The target is a pentatricopeptide repeat-containing protein from a monocot plant (Liliopsida). Its binding site is mostly helical, with glutamates and arginines surrounding a hydrophobic patch. The binder is a nanobody, numbered sequentially along its chain. All structures and binding effects described here, however plausible, are computed rather than measured.

Target sequence: MGRRWVAVGLVGEGRRVWEGMGRRGVKKGVEHYTCMVDLLGRRGHVEEAEALIVEGMVMEEGVEPDEAMWAALLGACRVHGRVDVAERVAQRIYG

Starting binder, the initial lead: QVQLVESGGGLVQPGRSLRLSCAASGYTREFYYMAWYRQAPGKQRELVASITISGSTDYADSVKGRFTISRDNGKNTVYLQMNSLKPEDTAVYYCNVGYGKYWGQGTQVTVSS

Predicted structure:
Amino acid sequence: MGRRWVAVGLVGEGRRVWEGMGRRGVKKGVEHYTCMVDLLGRRGHVEEAEALIVEGMVMEEGVEPDEAMWAALLGACRVHGRVDVAERVAQRIYG
Amino acid sequence: QVQLVESGGGLVQPGRSLRLSCAASGYTREFYYMAWYRQAPGKQRELVASITISGSTDYADSVKGRFTISRDNGKNTVYLQMNSLKPEDTAVYYCNVGYGKYWGQGTQVTVSS
Repeated sequence: MGRRWVAVGLVGEGRRVWEGMGRRGVKKGVEHYTCMVDLLGRRGHVEEAEALIVEGMVMEEGVEPDEAMWAALLGACRVHGRVDVAERVAQRIYG
Repeated sequence: QVQLVESGGGLVQPGRSLRLSCAASGYTREFYYMAWYRQAPGKQRELVASITISGSTDYADSVKGRFTISRDNGKNTVYLQMNSLKPEDTAVYYCNVGYGKYWGQGTQVTVSS
């Protein structure tokens, strides 16, 4: 379901598909989180990507992100100059 | 366990203002991401505004300059100040927290002369 919206790179469509999966009770897998993190990060929505991983994935679903997912978030922080977010995320990973 | 209570909706004339509130209870920490969505009849639900725990905001183009999202982290409450309301703002407005996890039941906003 949600994989095609990631291919077009539209944040609005990604959010709509994400919301629709929730309403239909569709369980989100690691691939859905990874695609959404990549989409948000590429478009500069770095704090939203942080919230998706830290709040949506870890806190609310109890699912641990893999190293690639953390790297994608940190990479987006670097590309978009968000040292503040990068430091916060690194402290959660290593602190 | 988490419950969201939305308030502040109603019927108003064009050009008037409304302030929506959404209070979250049954949760012991601050949400990283809080948002308002809306859904007009026959349309898909769309993001109106969002705010992060650090206070960064994002707005739909159709509401920029007219709507302001804010939050009170100590109360897990998010607000939407809606100024210069237009008939096209008519919709059910939904509070969303936990990045898609928790939704309110919605509050109706109707802008009509």

The predicted effect of T52→I and D58→N, both in CDR2, on binding is negative. Isoleucine still lies against target E47 but cannot keep threonine's hydrogen bond, and neutral asparagine gives up the salt bridge to target R15. Binder Y33 also loses its hydrogen bond to target E48, so polar contacts disappear without evident compensation.

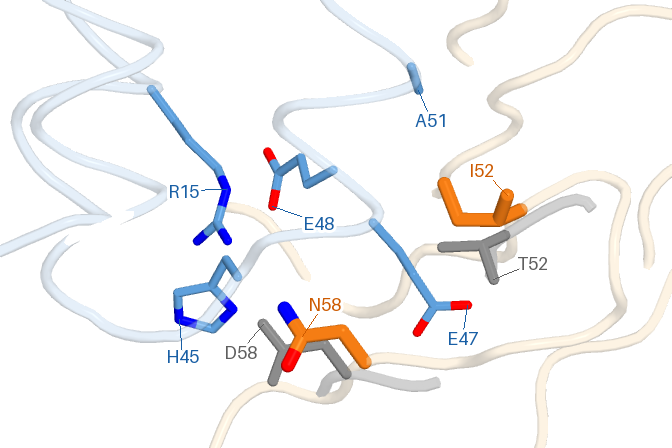
T52→I and D58→N near target R15, E47 and E48, with old side chains gray, new ones orange and target residues blue. Only one of the repeated predictions is pictured each time, with dashes for its possible hydrogen bonds; the description keeps to bonds found in a majority of the models.

The binder is altered by Y33→N in CDR1 and S56→Q in CDR2. Its predicted grip is thereby greatly loosened, and no reliable complex emerges. In the current lead, Y33 rests on target A51 and hydrogen-bonds to target E48, while S56 hydrogen-bonds to target E47. Asparagine probably cannot replace the ring's surface.

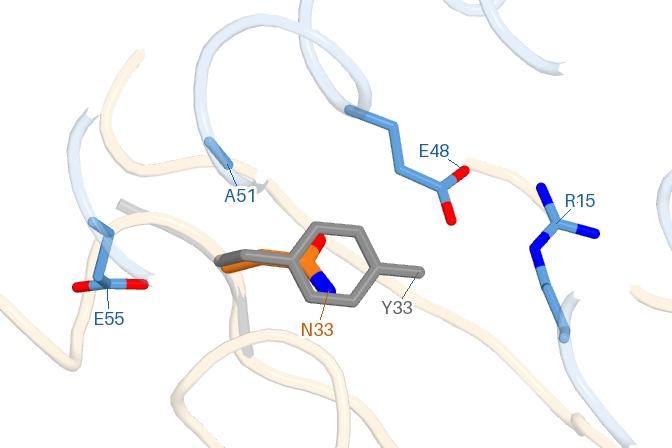
Y33→N, laid onto the earlier design's pose, near target E48, A51 and E55.

When F31→Y, Y33→V and Y102→V are introduced, the modelled complex is much weaker and its geometry uncertain. The original rings contact target E55 (from F31), E48 and A51 (from Y33), and E60 (from Y102 in CDR3). Valine lacks both the reach and the hydroxyl of the tyrosines it replaces.

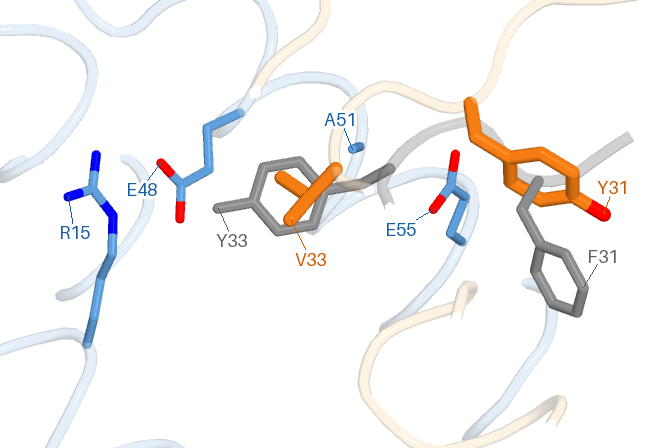
Y33→V and F31→Y near target E48, A51 and E55.

Carrying Y32→R in CDR1 and Y99→P in CDR3, the binder is predicted to be far weaker than the current lead and cannot be placed reliably. Y32 covers target A51, V54, E55 and M59, and Y99 lies against target W18, E48 and L52. Arginine may suit this partly nonpolar surface poorly, and proline may distort the loop.

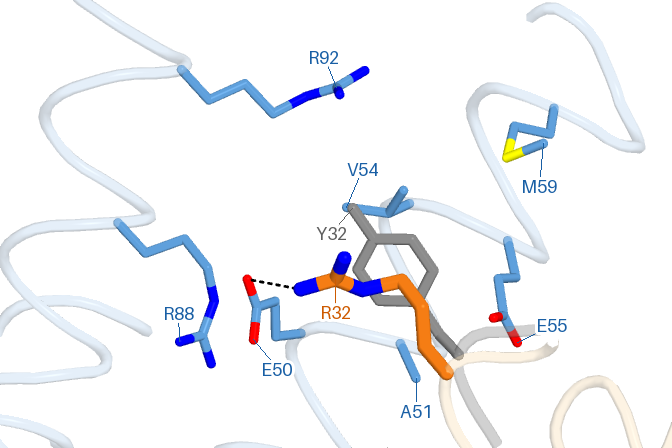
Y32→R near target A51, V54, E55 and M59.

T52→I with G100→L makes predicted binding stronger, and this variant becomes the current lead. I52 leaves target E47 and only grazes the target. In CDR3, leucine lies against target W18 and R15, where glycine made no lasting contact. Since T52→I also appeared in a weaker variant, this added nonpolar surface is the likelier cause, though it is not tested alone.

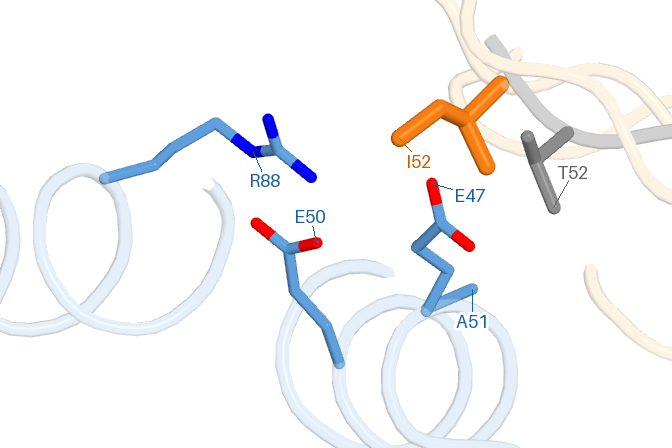
T52→I near target E47, E50, A51 and R88.

The computed effect of I53→R, Y99→H and L100→G on binding is strongly negative, leaving no dependable model of the complex. I53 in CDR2 had no persistent contact, but Y99 and L100 both met target W18. A smaller, more polar ring beside a glycine probably leaves that hydrophobic surface poorly covered.

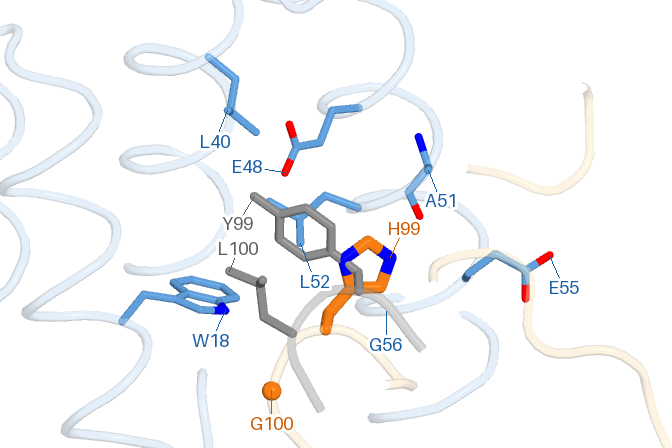
Y99→H and L100→G near target W18, E48 and L52.

The binder is altered by L100→G and K101→G in CDR3. Its modelled grip is thereby much loosened. Leucine's contacts with target R15 and W18 vanish, as do lysine's salt bridges to target E60 and E61. Neither glycine engages the target, and together they may make the loop too flexible.

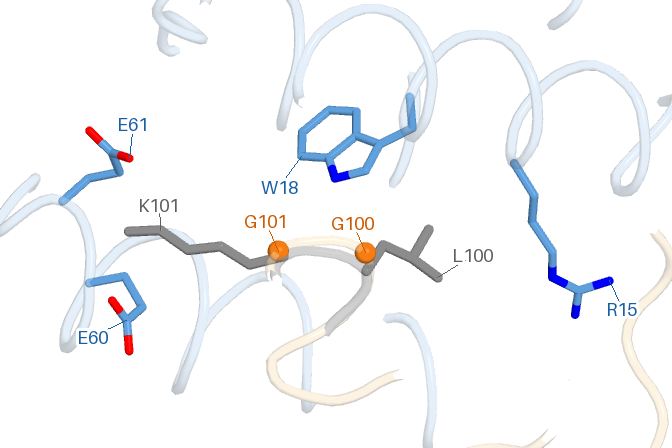
K101→G and L100→G near target R15, W18, E60 and E61.

When F31→Y, G98→P and L100→G are introduced, the predicted complex is far weaker. Position 31 stays peripheral, and proline in CDR3 gains contact with target E55 and E60. However, the leucine contact with target W18 is gone, and binder Y27 and Y102 lose their hydrogen bonds to target E60, perhaps because proline reshapes the loop.

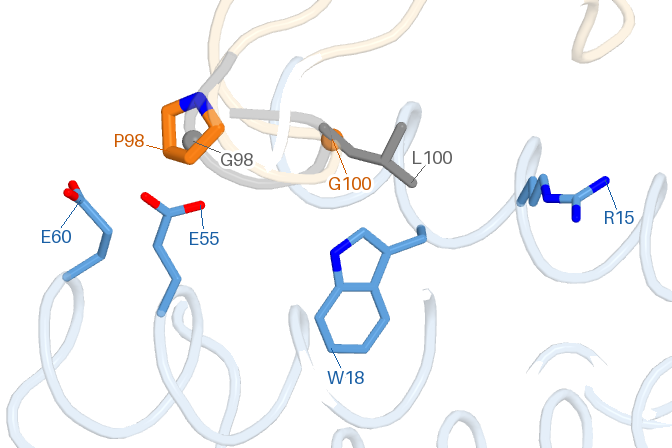
G98→P and L100→G near target R15, W18, E55 and E60.

Carrying Y33→R, Y99→Q and L100→W, the binder is expected to be much weaker than the current lead, and its placement is unresolved. The replaced residues covered target A51, L52 and W18. Arginine and glutamine bring polar groups to that surface, and tryptophan may be too large for leucine's space.

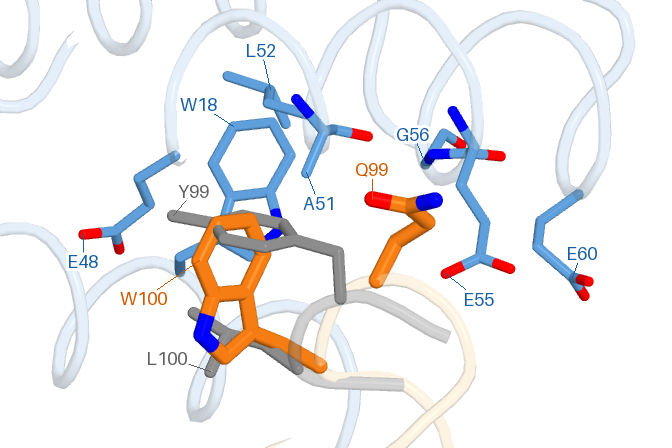
Y99→Q and L100→W, laid onto the earlier design's pose, near target W18, E48 and L52.

Y27→R, S56→H and Y99→W together make predicted binding weaker. Tryptophan keeps tyrosine's contacts and also reaches target M36 and L40, while histidine preserves the hydrogen bond to target E47. Arginine in CDR1 loses tyrosine's hold on target E60 despite its complementary charge, and binder L47 leaves target R15. Wider contact at position 99 thus does not guarantee improvement.

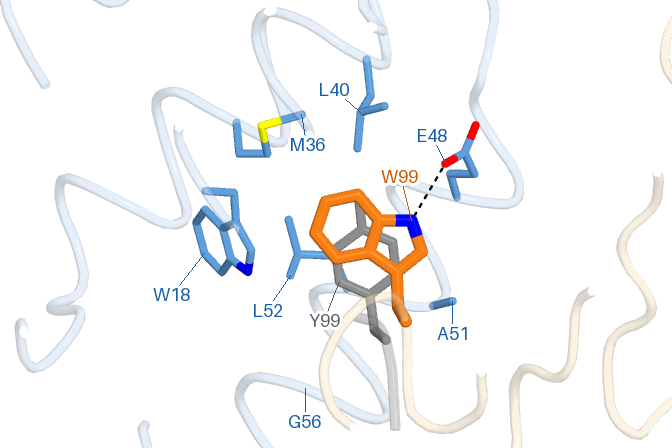
Y99→W near target W18, M36, L40, E48 and L52.

The predicted effect of S54→D, Y99→V and K101→G on binding is strongly negative, with no trustworthy binding geometry. S54 in CDR2 only brushed target R88. Valine removes the ring that met target W18, E48 and L52, and glycine removes the charge paired with target E60 and E61. The individual costs cannot be separated.

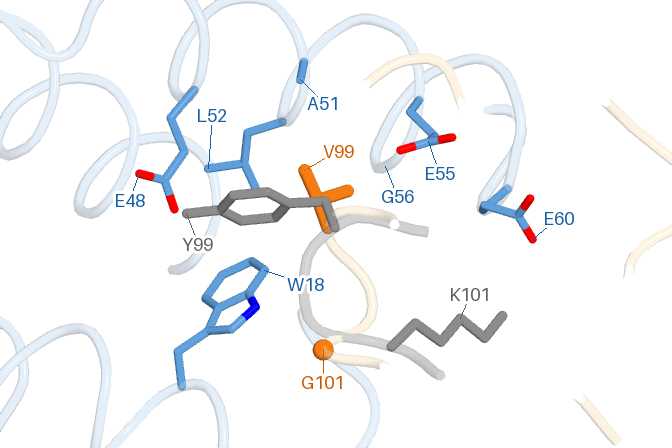
Y99→V and K101→G near target W18, E48, L52 and E60.

The binder is altered by F31→V, D58→N and Y99→A. Its computed grip is thereby tightened, and all three mutations enter the current lead. Position 31 remains marginal, while N58 settles against target E47, which may have repelled aspartate. Alanine gives up target W18 and E48 but fits against target A51 and L52, and binder framework Y37 gains a hydrogen bond to target E48. A very small residue may allow closer seating, so the earlier losses at position 99 need not reflect a requirement for a ring.

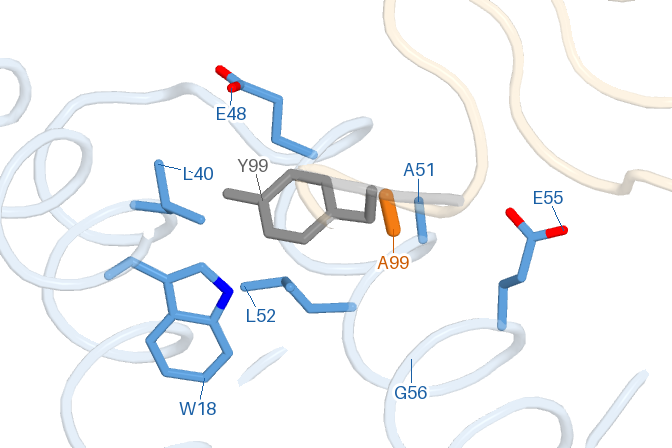
Y99→A near target W18, E48, A51 and L52.

When Y27→L and E30→P in CDR1 and I53→S are introduced, the predicted complex is tighter, and this variant becomes the current lead. Leucine drops the hydrogen bond to target E60, P30 only skims the target, and position 53 stays clear. Binder Y32 regains contact with target A51. These contacts explain little, although proline may steady the loop and removes a negative charge near target E55.

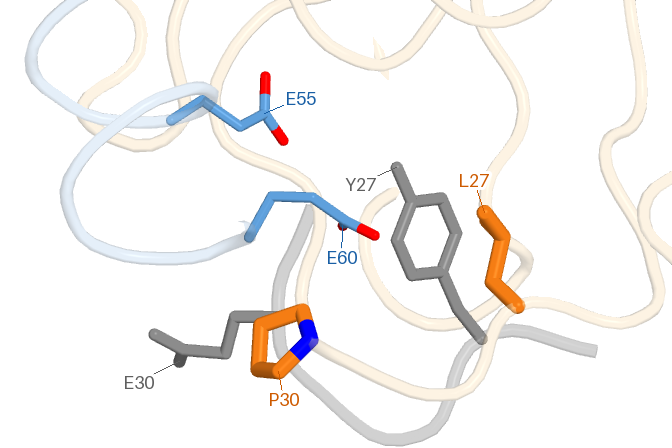
Y27→L and E30→P near target E55 and E60.

Carrying V31→F, G98→K and K101→G, the binder is predicted to be far weaker than the current lead. F31 hardly meets the target. K98 takes over the salt bridge to target E60 from K101, but binder Y33 loses its backbone hydrogen bond to target E55 and binder Y37 leaves target R15. Relocating the charge apparently does not preserve the wider interface.

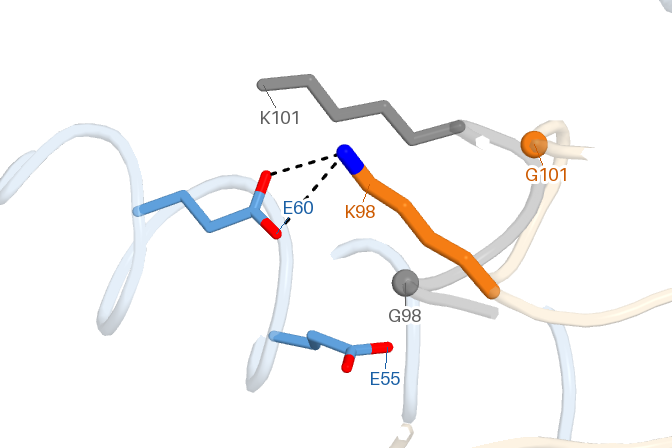
G98→K and K101→G near target E55 and E60.

Y32→W with I52→V makes modelled binding much weaker. Tryptophan covers much the same surface as tyrosine but loses the hydrogen bond to target E50, and the shorter valine no longer reaches target R88. Binder Q44 and A99 also lose hydrogen bonds to target R16 and E55, respectively, suggesting a shift of the whole binder.

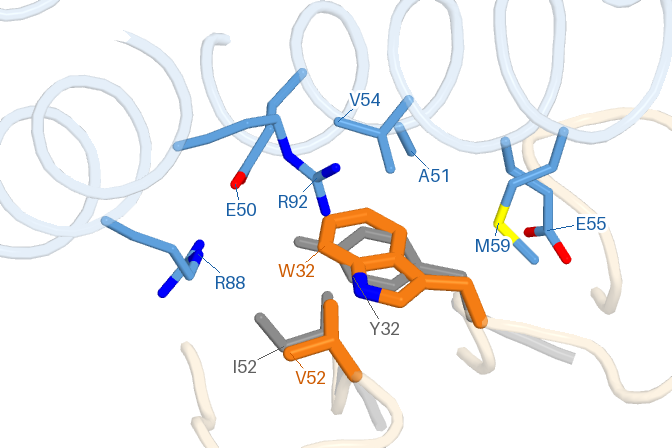
Y32→W and I52→V near target E50, V54, M59 and R88.

The computed effect of V31→F and K101→G on binding is strongly negative. Phenylalanine lies more fully against target E55, but the salt bridge to target E60 disappears, as does binder Q44's hydrogen bond to target R16. Every variant containing K101→G has fared much worse, which implicates the lysine without isolating it.

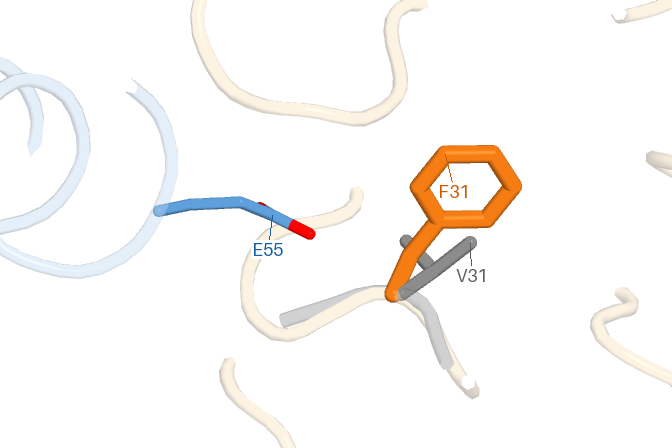
V31→F near target E55.

The binder is altered by Y33→S, S56→I and Y102→F. Its predicted grip is thereby greatly loosened. Serine keeps the backbone hydrogen bond to target E55 but uncovers target A51. I56 gains contact with target R88, while F102 loses a faint one with target E60. The missing ring at position 33 is a plausible cause, consistent with the other substitutions there.

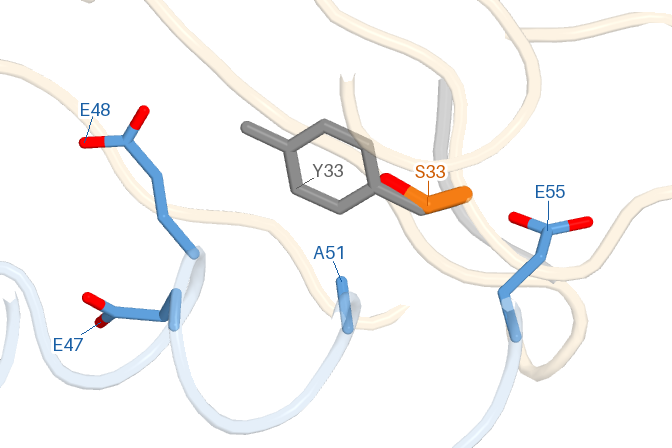
Y33→S near target E48, A51 and E55.

When Y32→A, S50→H and S56→G are introduced, the predicted complex is far weaker and has no well-defined arrangement. The two CDR2 serines were marginal, whereas Y32 spanned target A51, V54, E55 and M59 and hydrogen-bonded to target E50. Alanine cannot cover that surface, and histidine may add crowding near target E47.

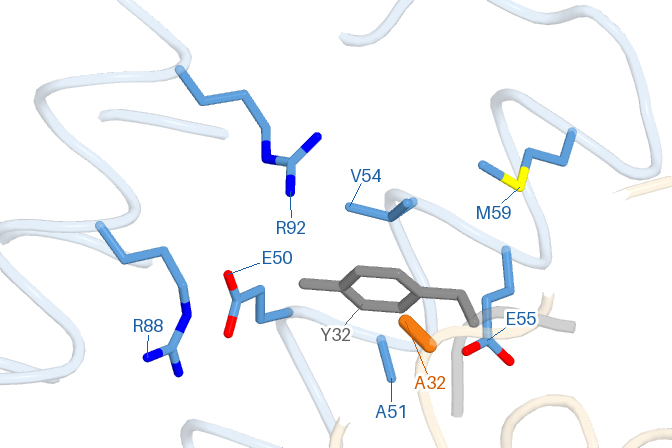
Y32→A near target E50, A51, V54, E55 and M59.

Carrying V31→K, N58→K and G98→Y, the binder is expected to be much weaker than the current lead, and its position is uncertain. V31 and G98 sat at the edge of target E55, and N58 hydrogen-bonded to target E47. Lysines might seem suited to these glutamates, but their length, or tyrosine's bulk in place of glycine, may disrupt the fit.

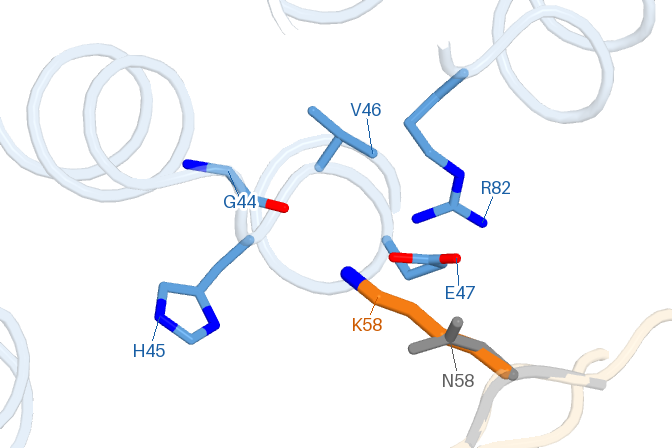
N58→K, laid onto the earlier design's pose, near target H45, E47 and R82.

The best design overall carries Y27→L, E30→P, F31→V, T52→I, I53→S, D58→N, Y99→A and G100→L. It is predicted to bind far better than the starting binder, with a confidently modelled interface.

Final sequence: QVQLVESGGGLVQPGRSLRLSCAASGLTRPVYYMAWYRQAPGKQRELVASIISSGSTNYADSVKGRFTISRDNGKNTVYLQMNSLKPEDTAVYYCNVGALKYWGQGTQVTVSS

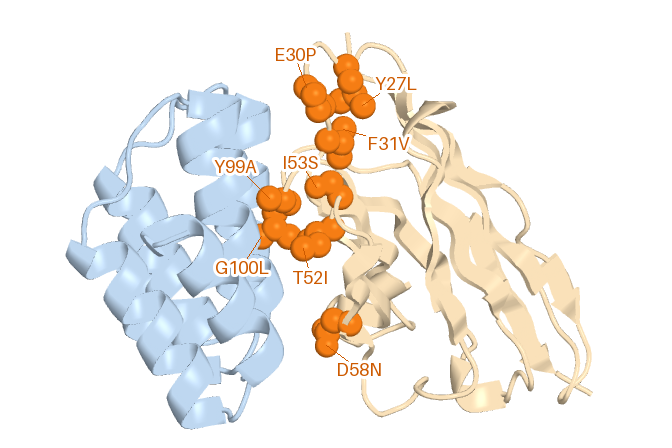
The final complex, with the target pale blue, the binder pale orange and side chains that differ from the start as orange spheres.

Because mutations were combined, individual preferences remain inferences. The predictions favor a binder that covers the target's hydrophobic patch with well-fitted side chains: tyrosines at positions 32 and 33 over target A51, V54 and M59, alanine at 99 against target A51 and L52, and leucine at 100 against target W18 and L52. The backbones of binder residues 32, 33 and 99 hydrogen-bond to target E55.

Around this core, the predictions favor positive charge at binder R29 and K101, facing target E55 and E60, neutral asparagine at 58 beside target E47, and isoleucine at 52 against target R88. The framework contributes Y37 at target E48, Q44 at target R16, and R45 and W103 at target E19. They disfavor replacing tyrosine 32 or 33, placing glycine at 100 or 101, and adding bulk at 98. Extra size or complementary charge is no assurance of better predicted binding when it displaces existing contacts.